# Tuning a nanobody against a plasmid stabilization protein

The target was a plasmid stabilization protein from Cytophagales: MRVIYTDQSIDSLEEALEFVVEKQKLSPEQASSLKSSLLDRADSLVINPLKGQQEEYLKDLKEGHRRIIEGHFKIIYKIENEAVYITDFFNSRQSPAKMKG

The starting nanobody, numbered sequentially along its chain, was: EVQLLESGGGEVQPGGSLRLSCAASGFTFSAHYLSWYRQAPGKQREWVSTILRAGNTEYAESVKGRFTISRDNAKNTLYLQMSSLRAEDTAVYYCATYDFPGLTAYEKTPIVYWGQGTLVTVKP

Predicted complex (target, then binder):
Amino acid sequence: MRVIYTDQSIDSLEEALEFVVEKQKLSPEQASSLKSSLLDRADSLVINPLKGQQEEYLKDLKEGHRRIIEGHFKIIYKIENEAVYITDFFNSRQSPAKMKG
Amino acid sequence: EVQLLESGGGEVQPGGSLRLSCAASGFTFSAHYLSWYRQAPGKQREWVSTILRAGNTEYAESVKGRFTISRDNAKNTLYLQMSSLRAEDTAVYYCATYDFPGLTAYEKTPIVYWGQGTLVTVKP
């Protein structure tokens, strides 16, 4: 099984890292460590892709989006064609309406 | 080259305990995910537990609360503490680790490395 990061998820990750540096006063080193932790957790989904809970806020998309939690982030993904697609890195301090599938 | 060597298997009575070990070499142990899998006679190999680089642990529902995965980065050793063992836990237990080679950072297919396995038998 593969793990695939969508362009949307990468854009969201970059935006979220800028936010934590600018608004939450994380140092560049802390932001780099957070990025590594988020990517590590997302990569590990290929080991047990069903470990995440179904994501209620994306239920209406009917694509089977799941999430796992790392700190204040939800890592949003779906399983399709024997691959794990990472669709968002969502900061839980944002409106759920900004979450992407 | 990656080498994984399981030990600690044996025969136990129902309700008993065993501690499995997996000695690792040929890679940077602290930088890798490590897992236990098992294969019962006539069944497909199934995932049991994983420990991530940061120490987060995950368990199959069938073993949650009875098995504990841990690692000792100083000794390059992965452990599985098994308690409250049942007949259905009888299997060959394998440790595994993963490489994620990829031509891009955004599409990865893991390579899985396996140990030789250690047999756990829970007697009736």

Every structure and binding change here was predicted by computer rather than measured.

## Design 1: S35F/P110Y

The binder's S35 only grazed target I47, while its P110 rested against target V46. On the prediction, I'd call S35F/P110Y a heavy loser against the starting design, which stayed in place. No reliable bound arrangement emerged. Two new aromatic rings may have crowded the interface.

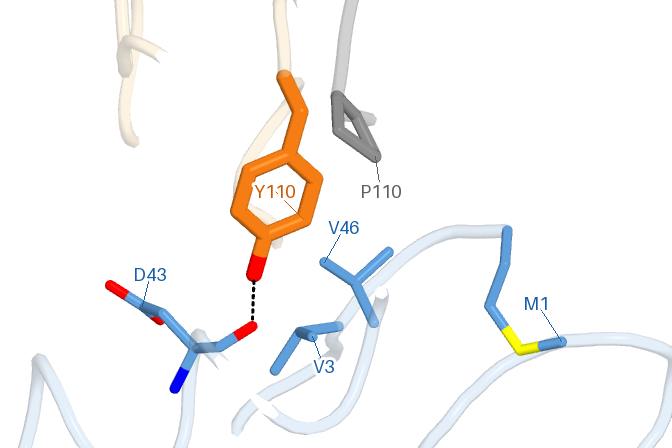
P110Y near target M1, V3, D43 and V46, with the old side chain gray, the new one orange and target residues blue. These views use one predicted model apiece and draw its polar contacts as dashes; the discussion ignores those that don't recur across predictions.

## Design 2: Y33K/K108V

Binder Y33 hydrogen-bonded to the backbone of target D40 and leaned on S44 and I47. Binder K108 lay against target V3 and D43, making a backbone hydrogen bond with the first and a salt bridge with the second. Where Y33K/K108V was made, predicted affinity plunged. The binder's placement was uncertain, but losing both a packing ring and a charge pair could explain the drop.

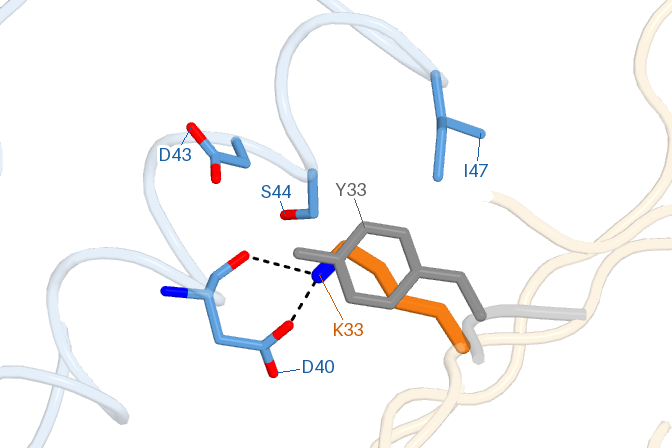
Y33K beside target D40, D43, S44 and I47.

## Design 3: K108L/P110L

Leucines replaced the lysine paired with target D43 and the proline touching target V46. This variant seemed, in the model, to bind far less strongly than the starting design. Its contacts could not be established. Leucine cannot balance an aspartate's charge, which may have mattered.

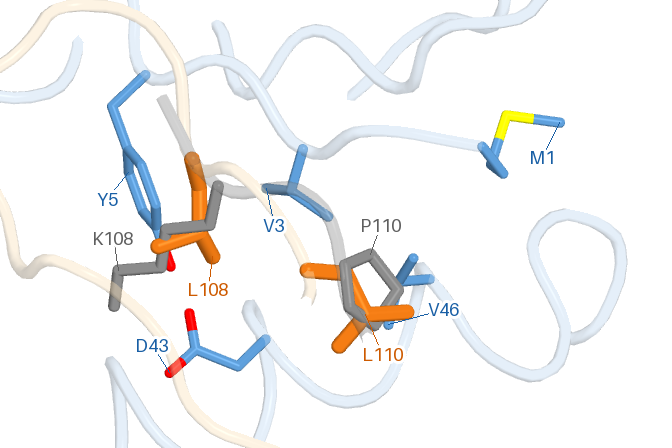
K108L/P110L with target M1, V3, Y5, D43 and V46.

## Design 4: E58D/F100L

Binder E58 formed salt bridges with target R41 and K51, and binder F100 covered target D43 and V46. Carrying E58D/F100L, the binder was predicted to be about as strong as before, so the starting design was kept.

The shorter D58 preserved both bridges, though it no longer packed against K51. L100 kept D43 but let go of V46, while binder Y33 gained contact with D43. These small changes may have balanced out.

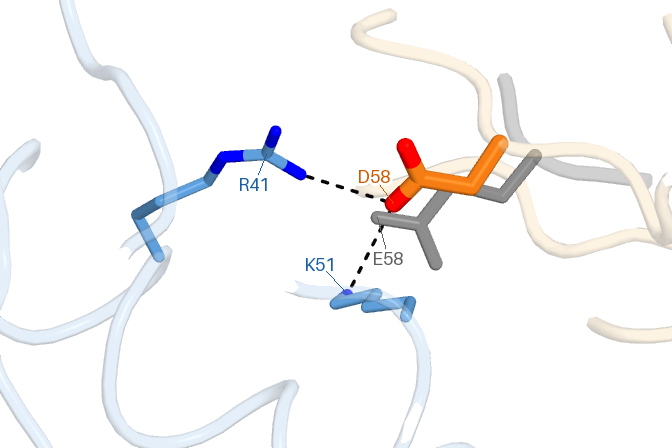
E58D with target R41 and K51.

## Design 5: F100K/E107Y

Binder F100 sat over target D43 and V46, while binder E107 made a salt bridge with target R2 and touched I4. Putting F100K/E107Y in the binder greatly weakened modelled binding and left no trustworthy complex. Plausibly, a charge beside the nonpolar V46 was unwelcome, or R2 missed its acidic partner.

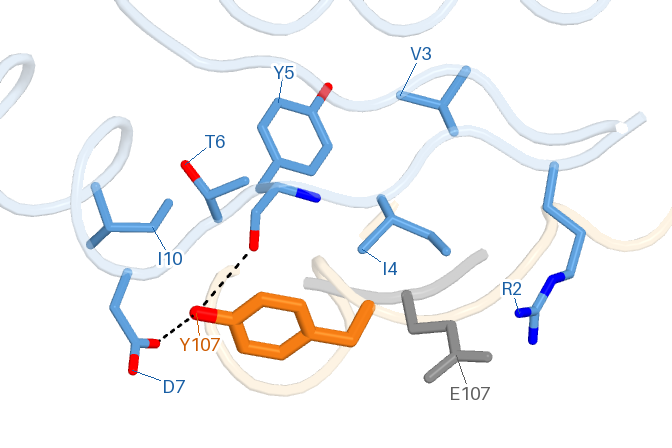
E107Y near target R2, V3, I4 and Y5.

## Design 6: Y33R/E107R

Arginines replaced the ring lying on target S44 and I47 and the acid paired with target R2. Once Y33R/E107R was in the sequence, computed affinity was far lower. The model found no convincing fit. Turning an attraction to R2 into a repulsion was one possible cause, and losing the ring another.

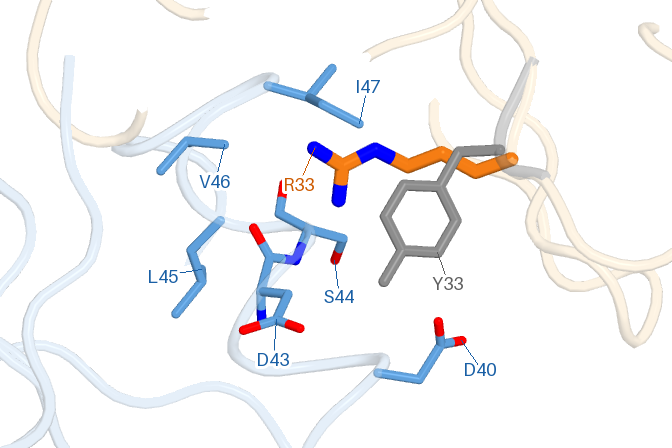
Y33R, laid onto the earlier design's pose, near target D40, D43, S44 and I47.

## Design 7: A105N/K108S

Binder A105 just brushed target Y5, whereas binder K108 engaged target V3 and D43. I'd call A105N/K108S a predicted loser, though a less severe one than the earlier losses. The bound geometry was unresolved, but serine has neither the reach nor the charge to stand in for lysine at D43.

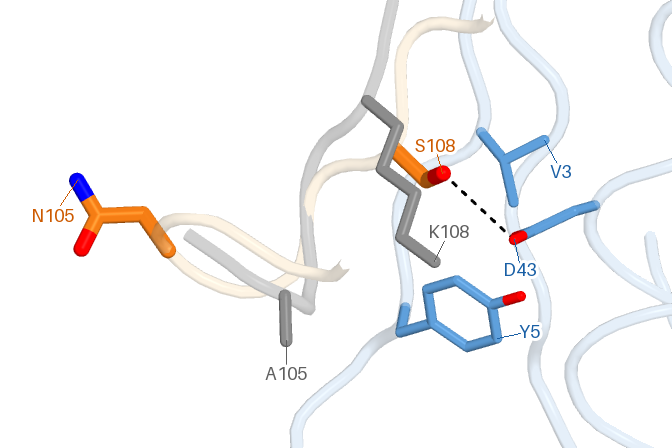
A105N/K108S with target V3, Y5 and D43.

## Design 8: E58Y/Y106W/K108W

Binder E58 and K108 held salt bridges to target R41, K51 and D43. Binder Y106 paired its backbone with target Y5 and nestled against Y5 and I10. Where all three swaps were made, predicted affinity fell steeply, with no dependable structure to inspect. Large rings were probably a poor exchange for matched charges.

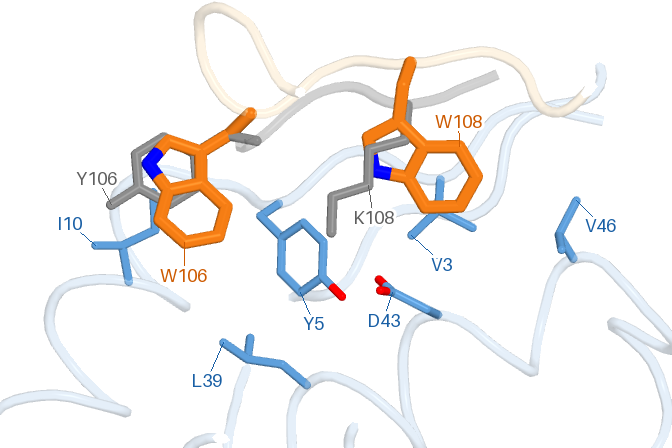
Y106W/K108W among target V3, Y5, I10, L39, D43 and V46.

## Design 9: Y98F/K108N

Binder Y98, which touched target I47, lost its hydroxyl, and K108, the partner of target D43, lost its charge. The variant appeared to bind much more weakly than the starting design in the prediction. It could not be placed reliably, though the repeated losses made removing the lysine the likelier suspect.

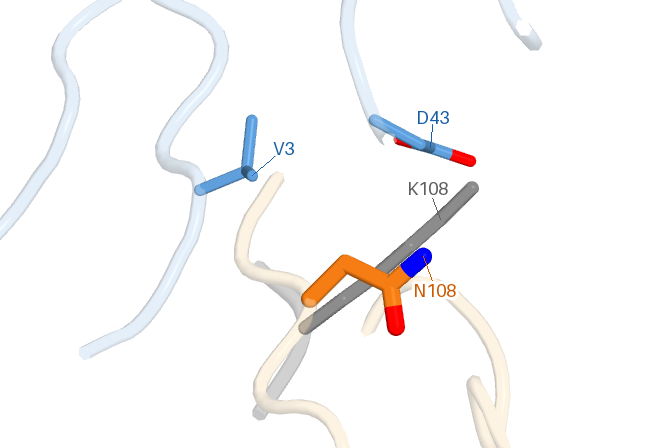
K108N beside target V3 and D43.

## Design 10: G102P/T109E

Binder G102 had no lasting contact with the target, and T109 only skimmed target R2. Carrying G102P/T109E, the binder was predicted to be stronger, and it became the best design so far.

E109 now lay against R2, and binder E107 added packing there too. A second acid should suit that arginine, although no new salt bridge appeared. P102 still made no steady contact but may have stiffened the CDR3 loop. Neither swap was tested alone.

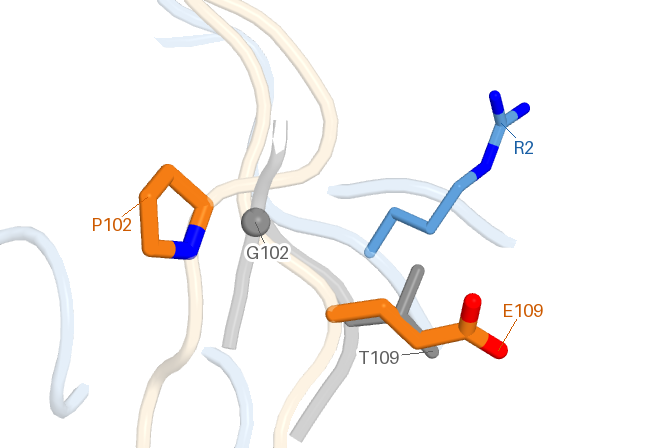
G102P/T109E with target R2.

## Design 11: Y33Q/P110W

Binder Y33 now spanned target D40, S44 and I47, and P110 still met target V46. Adding Y33Q/P110W sharply weakened predicted binding relative to design 10, and no clear binding mode remained. Glutamine lacks tyrosine's broad flat face, and tryptophan may have been too large beside V46.

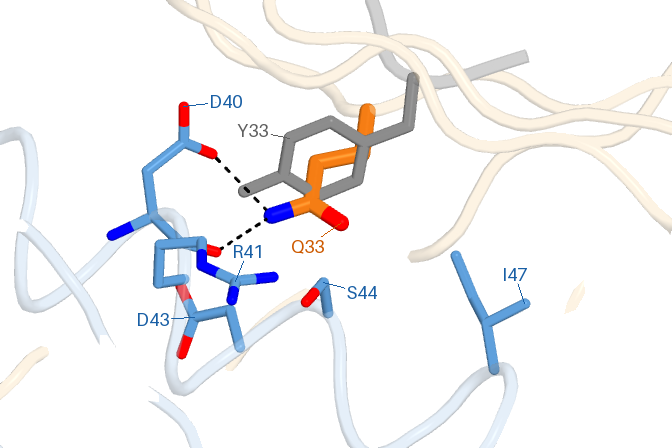
Y33Q near target D40, R41, D43, S44 and I47.

## Design 12: Y33F/Y106R

Two binder tyrosines changed: Y33, hydrogen-bonded to target D40, and Y106, resting on target Y5 and I10. Once Y33F/Y106R was in, predicted affinity was higher, and both swaps were carried forward.

R106 kept the backbone bond to Y5 and the contact with I10, and added a salt bridge to target D7. F33 gave up its hydrogen bond but covered target D40, D43, S44 and I47. Nearby, binder L52 reached target R41 and S44, and binder R53 gained a backbone hydrogen bond to D40, while binder W47 left target N48. The new charge pair, the wider packing or both may have helped.

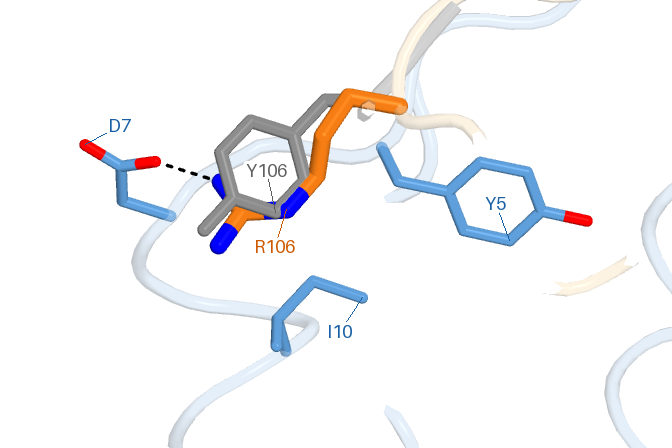
Y106R with target Y5, D7 and I10.

## Design 13: R106F/E107R

Binder R106 and E107 formed salt bridges with target D7 and R2, respectively. Going by the model, I'd call R106F/E107R a big loser against design 12.

Both bridges vanished, as did the backbone bond to target Y5. F106 merely grazed target I4, R107 turned to target Y5 and D43, and binder K108 stopped packing against target V3. R107's new salt bridge with D43 apparently could not repay that disruption.

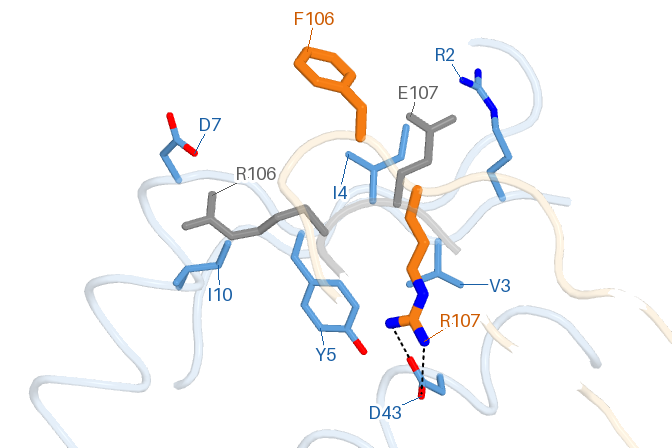
R106F/E107R among target R2, I4, Y5, D7 and D43.

## Design 14: Y98H/F100M/P110L

Binder Y98 touched target I47, F100 touched target D43 and V46, and P110 shared V46. Where Y98H/F100M/P110L was made, computed affinity climbed, giving a new best design so far.

H98 held on to I47, and the flexible M100 additionally reached target V3. L110 kept V46 and formed a backbone hydrogen bond with target M1, plausibly because leucine has the backbone NH that proline lacks. Binder L103 moved from target L39 to R2, and binder R106 settled against target Y5, while binder W47 and T50 left I47. The credit could not be divided, but P110L's presence here pointed to K108L as the trouble in design 3.

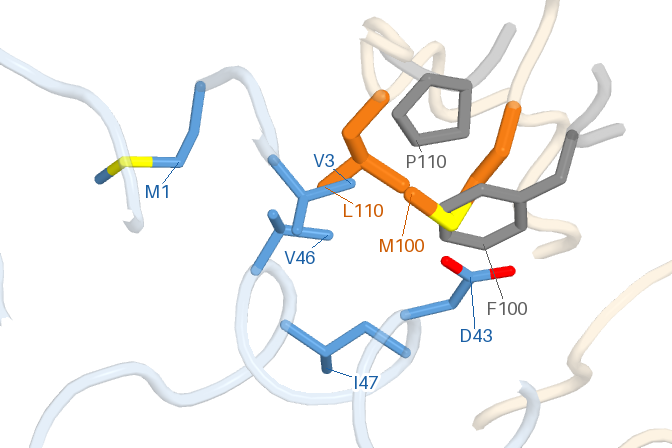
F100M/P110L with target M1, V3, D43, V46 and I47.

## Design 15: A54L/K108L

Binder A54 hydrogen-bonded through its backbone to target D40, and K108 still gripped target V3 and D43. Carrying A54L/K108L, the binder was expected to be weaker than design 14.

L54 kept its bond and added packing against target S36, S37 and D40. L108 retained only the backbone bond to V3. Losing lysine's salt bridge and side-chain packing probably outweighed any gain at position 54.

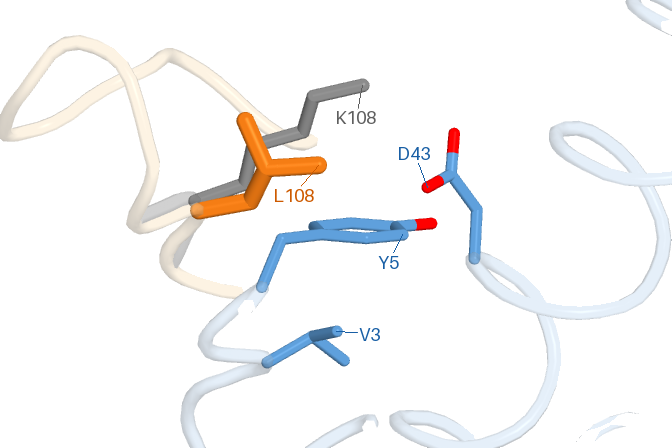
K108L beside target V3, Y5 and D43.

## Design 16: A54L/M100L

The same swap beside target D40 was paired with a change at binder M100, which touched target V3, D43 and V46. A54L/M100L strengthened predicted binding, replacing design 14 as the best design so far.

L54 rested on target S36 and D40 with its backbone bond intact. L100 lost V3 but kept D43 and V46, and binder R53 shifted its packing from D40 to D43. Fuller coverage of the target's helix was a plausible benefit, though neither swap was isolated.

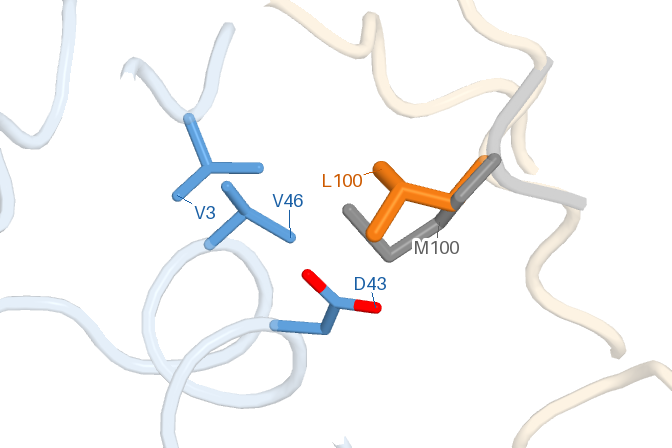
M100L with target V3, D43 and V46.

## Design 17: H98F/E107M

Binder H98 met target I47, and E107 lay along target R2 and I4, forming a salt bridge with R2. Once H98F/E107M was in the sequence, modelled affinity was much lower than for design 16.

Both replacements kept their packing partners, but the bridge was gone. Binder R106 also lost its packing against target Y5, while binder L103 regained target L39. This suggested that shape could not substitute for charge at position 107, although H98F may have contributed.

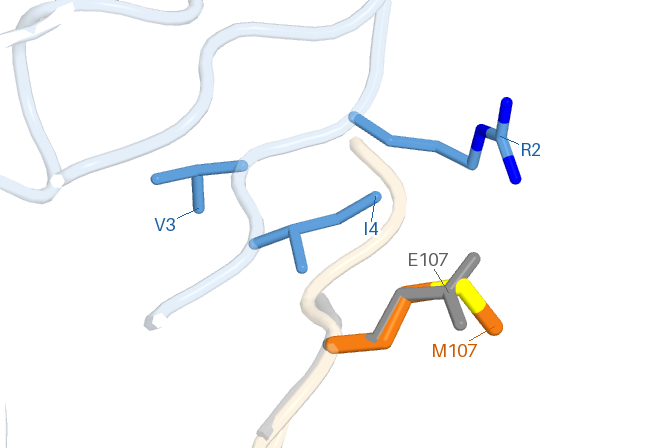
E107M beside target R2, V3 and I4.

## Design 18: R53K/L100W/L110V

Binder R53 formed salt bridges with target D40 and D43. Binder L100 and L110 shared target V46, with L100 also touching D43 and L110 bonded to the backbone of target M1. In the model, this variant seemed to bind far more weakly than the best design so far.

K53 bridged only D40, W100 lost V46, and V110 lost the M1 bond. Binder L54 slipped from D40 toward target S37, and binder K108 lost its packing against D43. Lysine's narrower bonding reach and the altered side-chain sizes may have unsettled the whole patch.

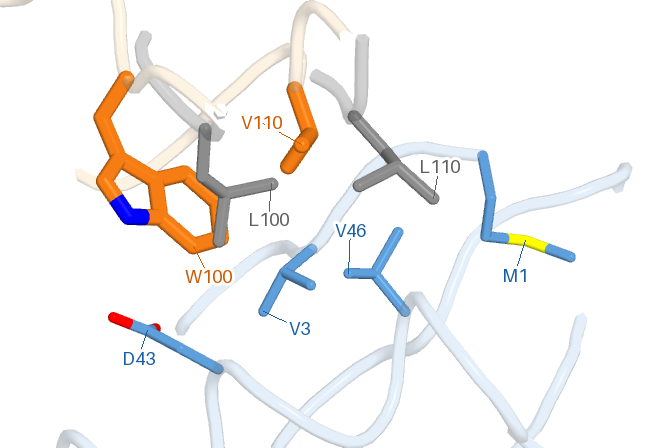
L100W/L110V with target M1, V3, D43 and V46.

## Design 19: L52W/L54G

Binder L52 fitted against target D40, R41 and S44, and L54 against target S36 and D40. I'd call L52W/L54G a predicted loser by a wide margin. With no credible complex, the cause remained a guess: tryptophan may have overfilled one spot while glycine emptied the other.

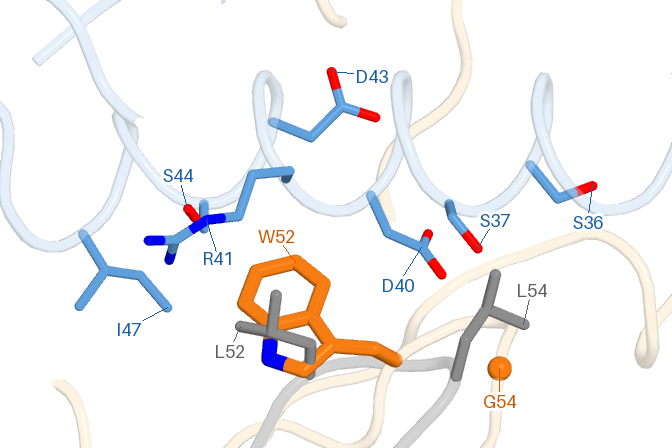
L52W/L54G near target S36, S37, D40, R41 and S44.

## The final design

Design 16 was the best overall, predicted to bind far better than the starting nanobody, with a confidently modelled interface. It carried Y33F/A54L/Y98H/F100L/G102P/Y106R/T109E/P110L.

Its sequence was: EVQLLESGGGEVQPGGSLRLSCAASGFTFSAHFLSWYRQAPGKQREWVSTILRLGNTEYAESVKGRFTISRDNAKNTLYLQMSSLRAEDTAVYYCATHDLPPLTAREKELIVYWGQGTLVTVKP

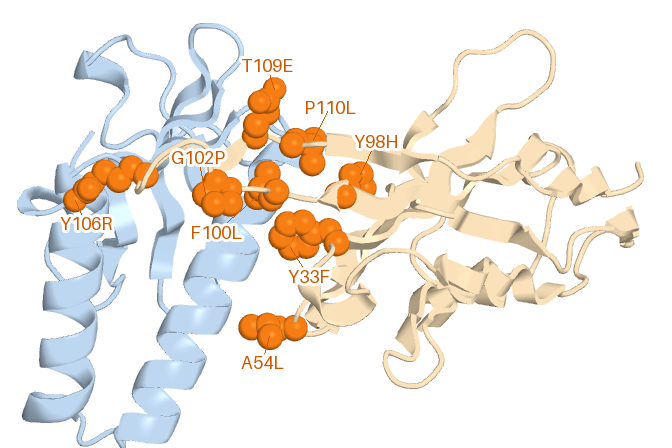
The whole final complex, with the target pale blue, the binder pale orange and side chains changed from the start as orange spheres.

## What this target wants from a binder

The predictions favored a CDR3 loop whose backbone paired with target M1, V3 and Y5, and whose charges matched their neighbors: binder R106 with target D7, E107 with R2, and K108 with D43. Binder E109 offered R2 another acid. Every design that replaced E107 or K108 fared worse, though always alongside other swaps.

Along the target's helix, the predictions favored an aromatic ring at binder position 33, leucines at 52 and 54, and arginine at 53 facing target D40 and D43. Either acid at binder 58 served target R41 and K51. Medium-sized nonpolar side chains at binder 100 and 110 suited target V46, and histidine at 98 fitted against target I47.

The changes to avoid, by these predictions, were removing or reversing the paired charges, putting a charged or flexible polar side chain at 33, and introducing very large rings at 52, 100 or 110.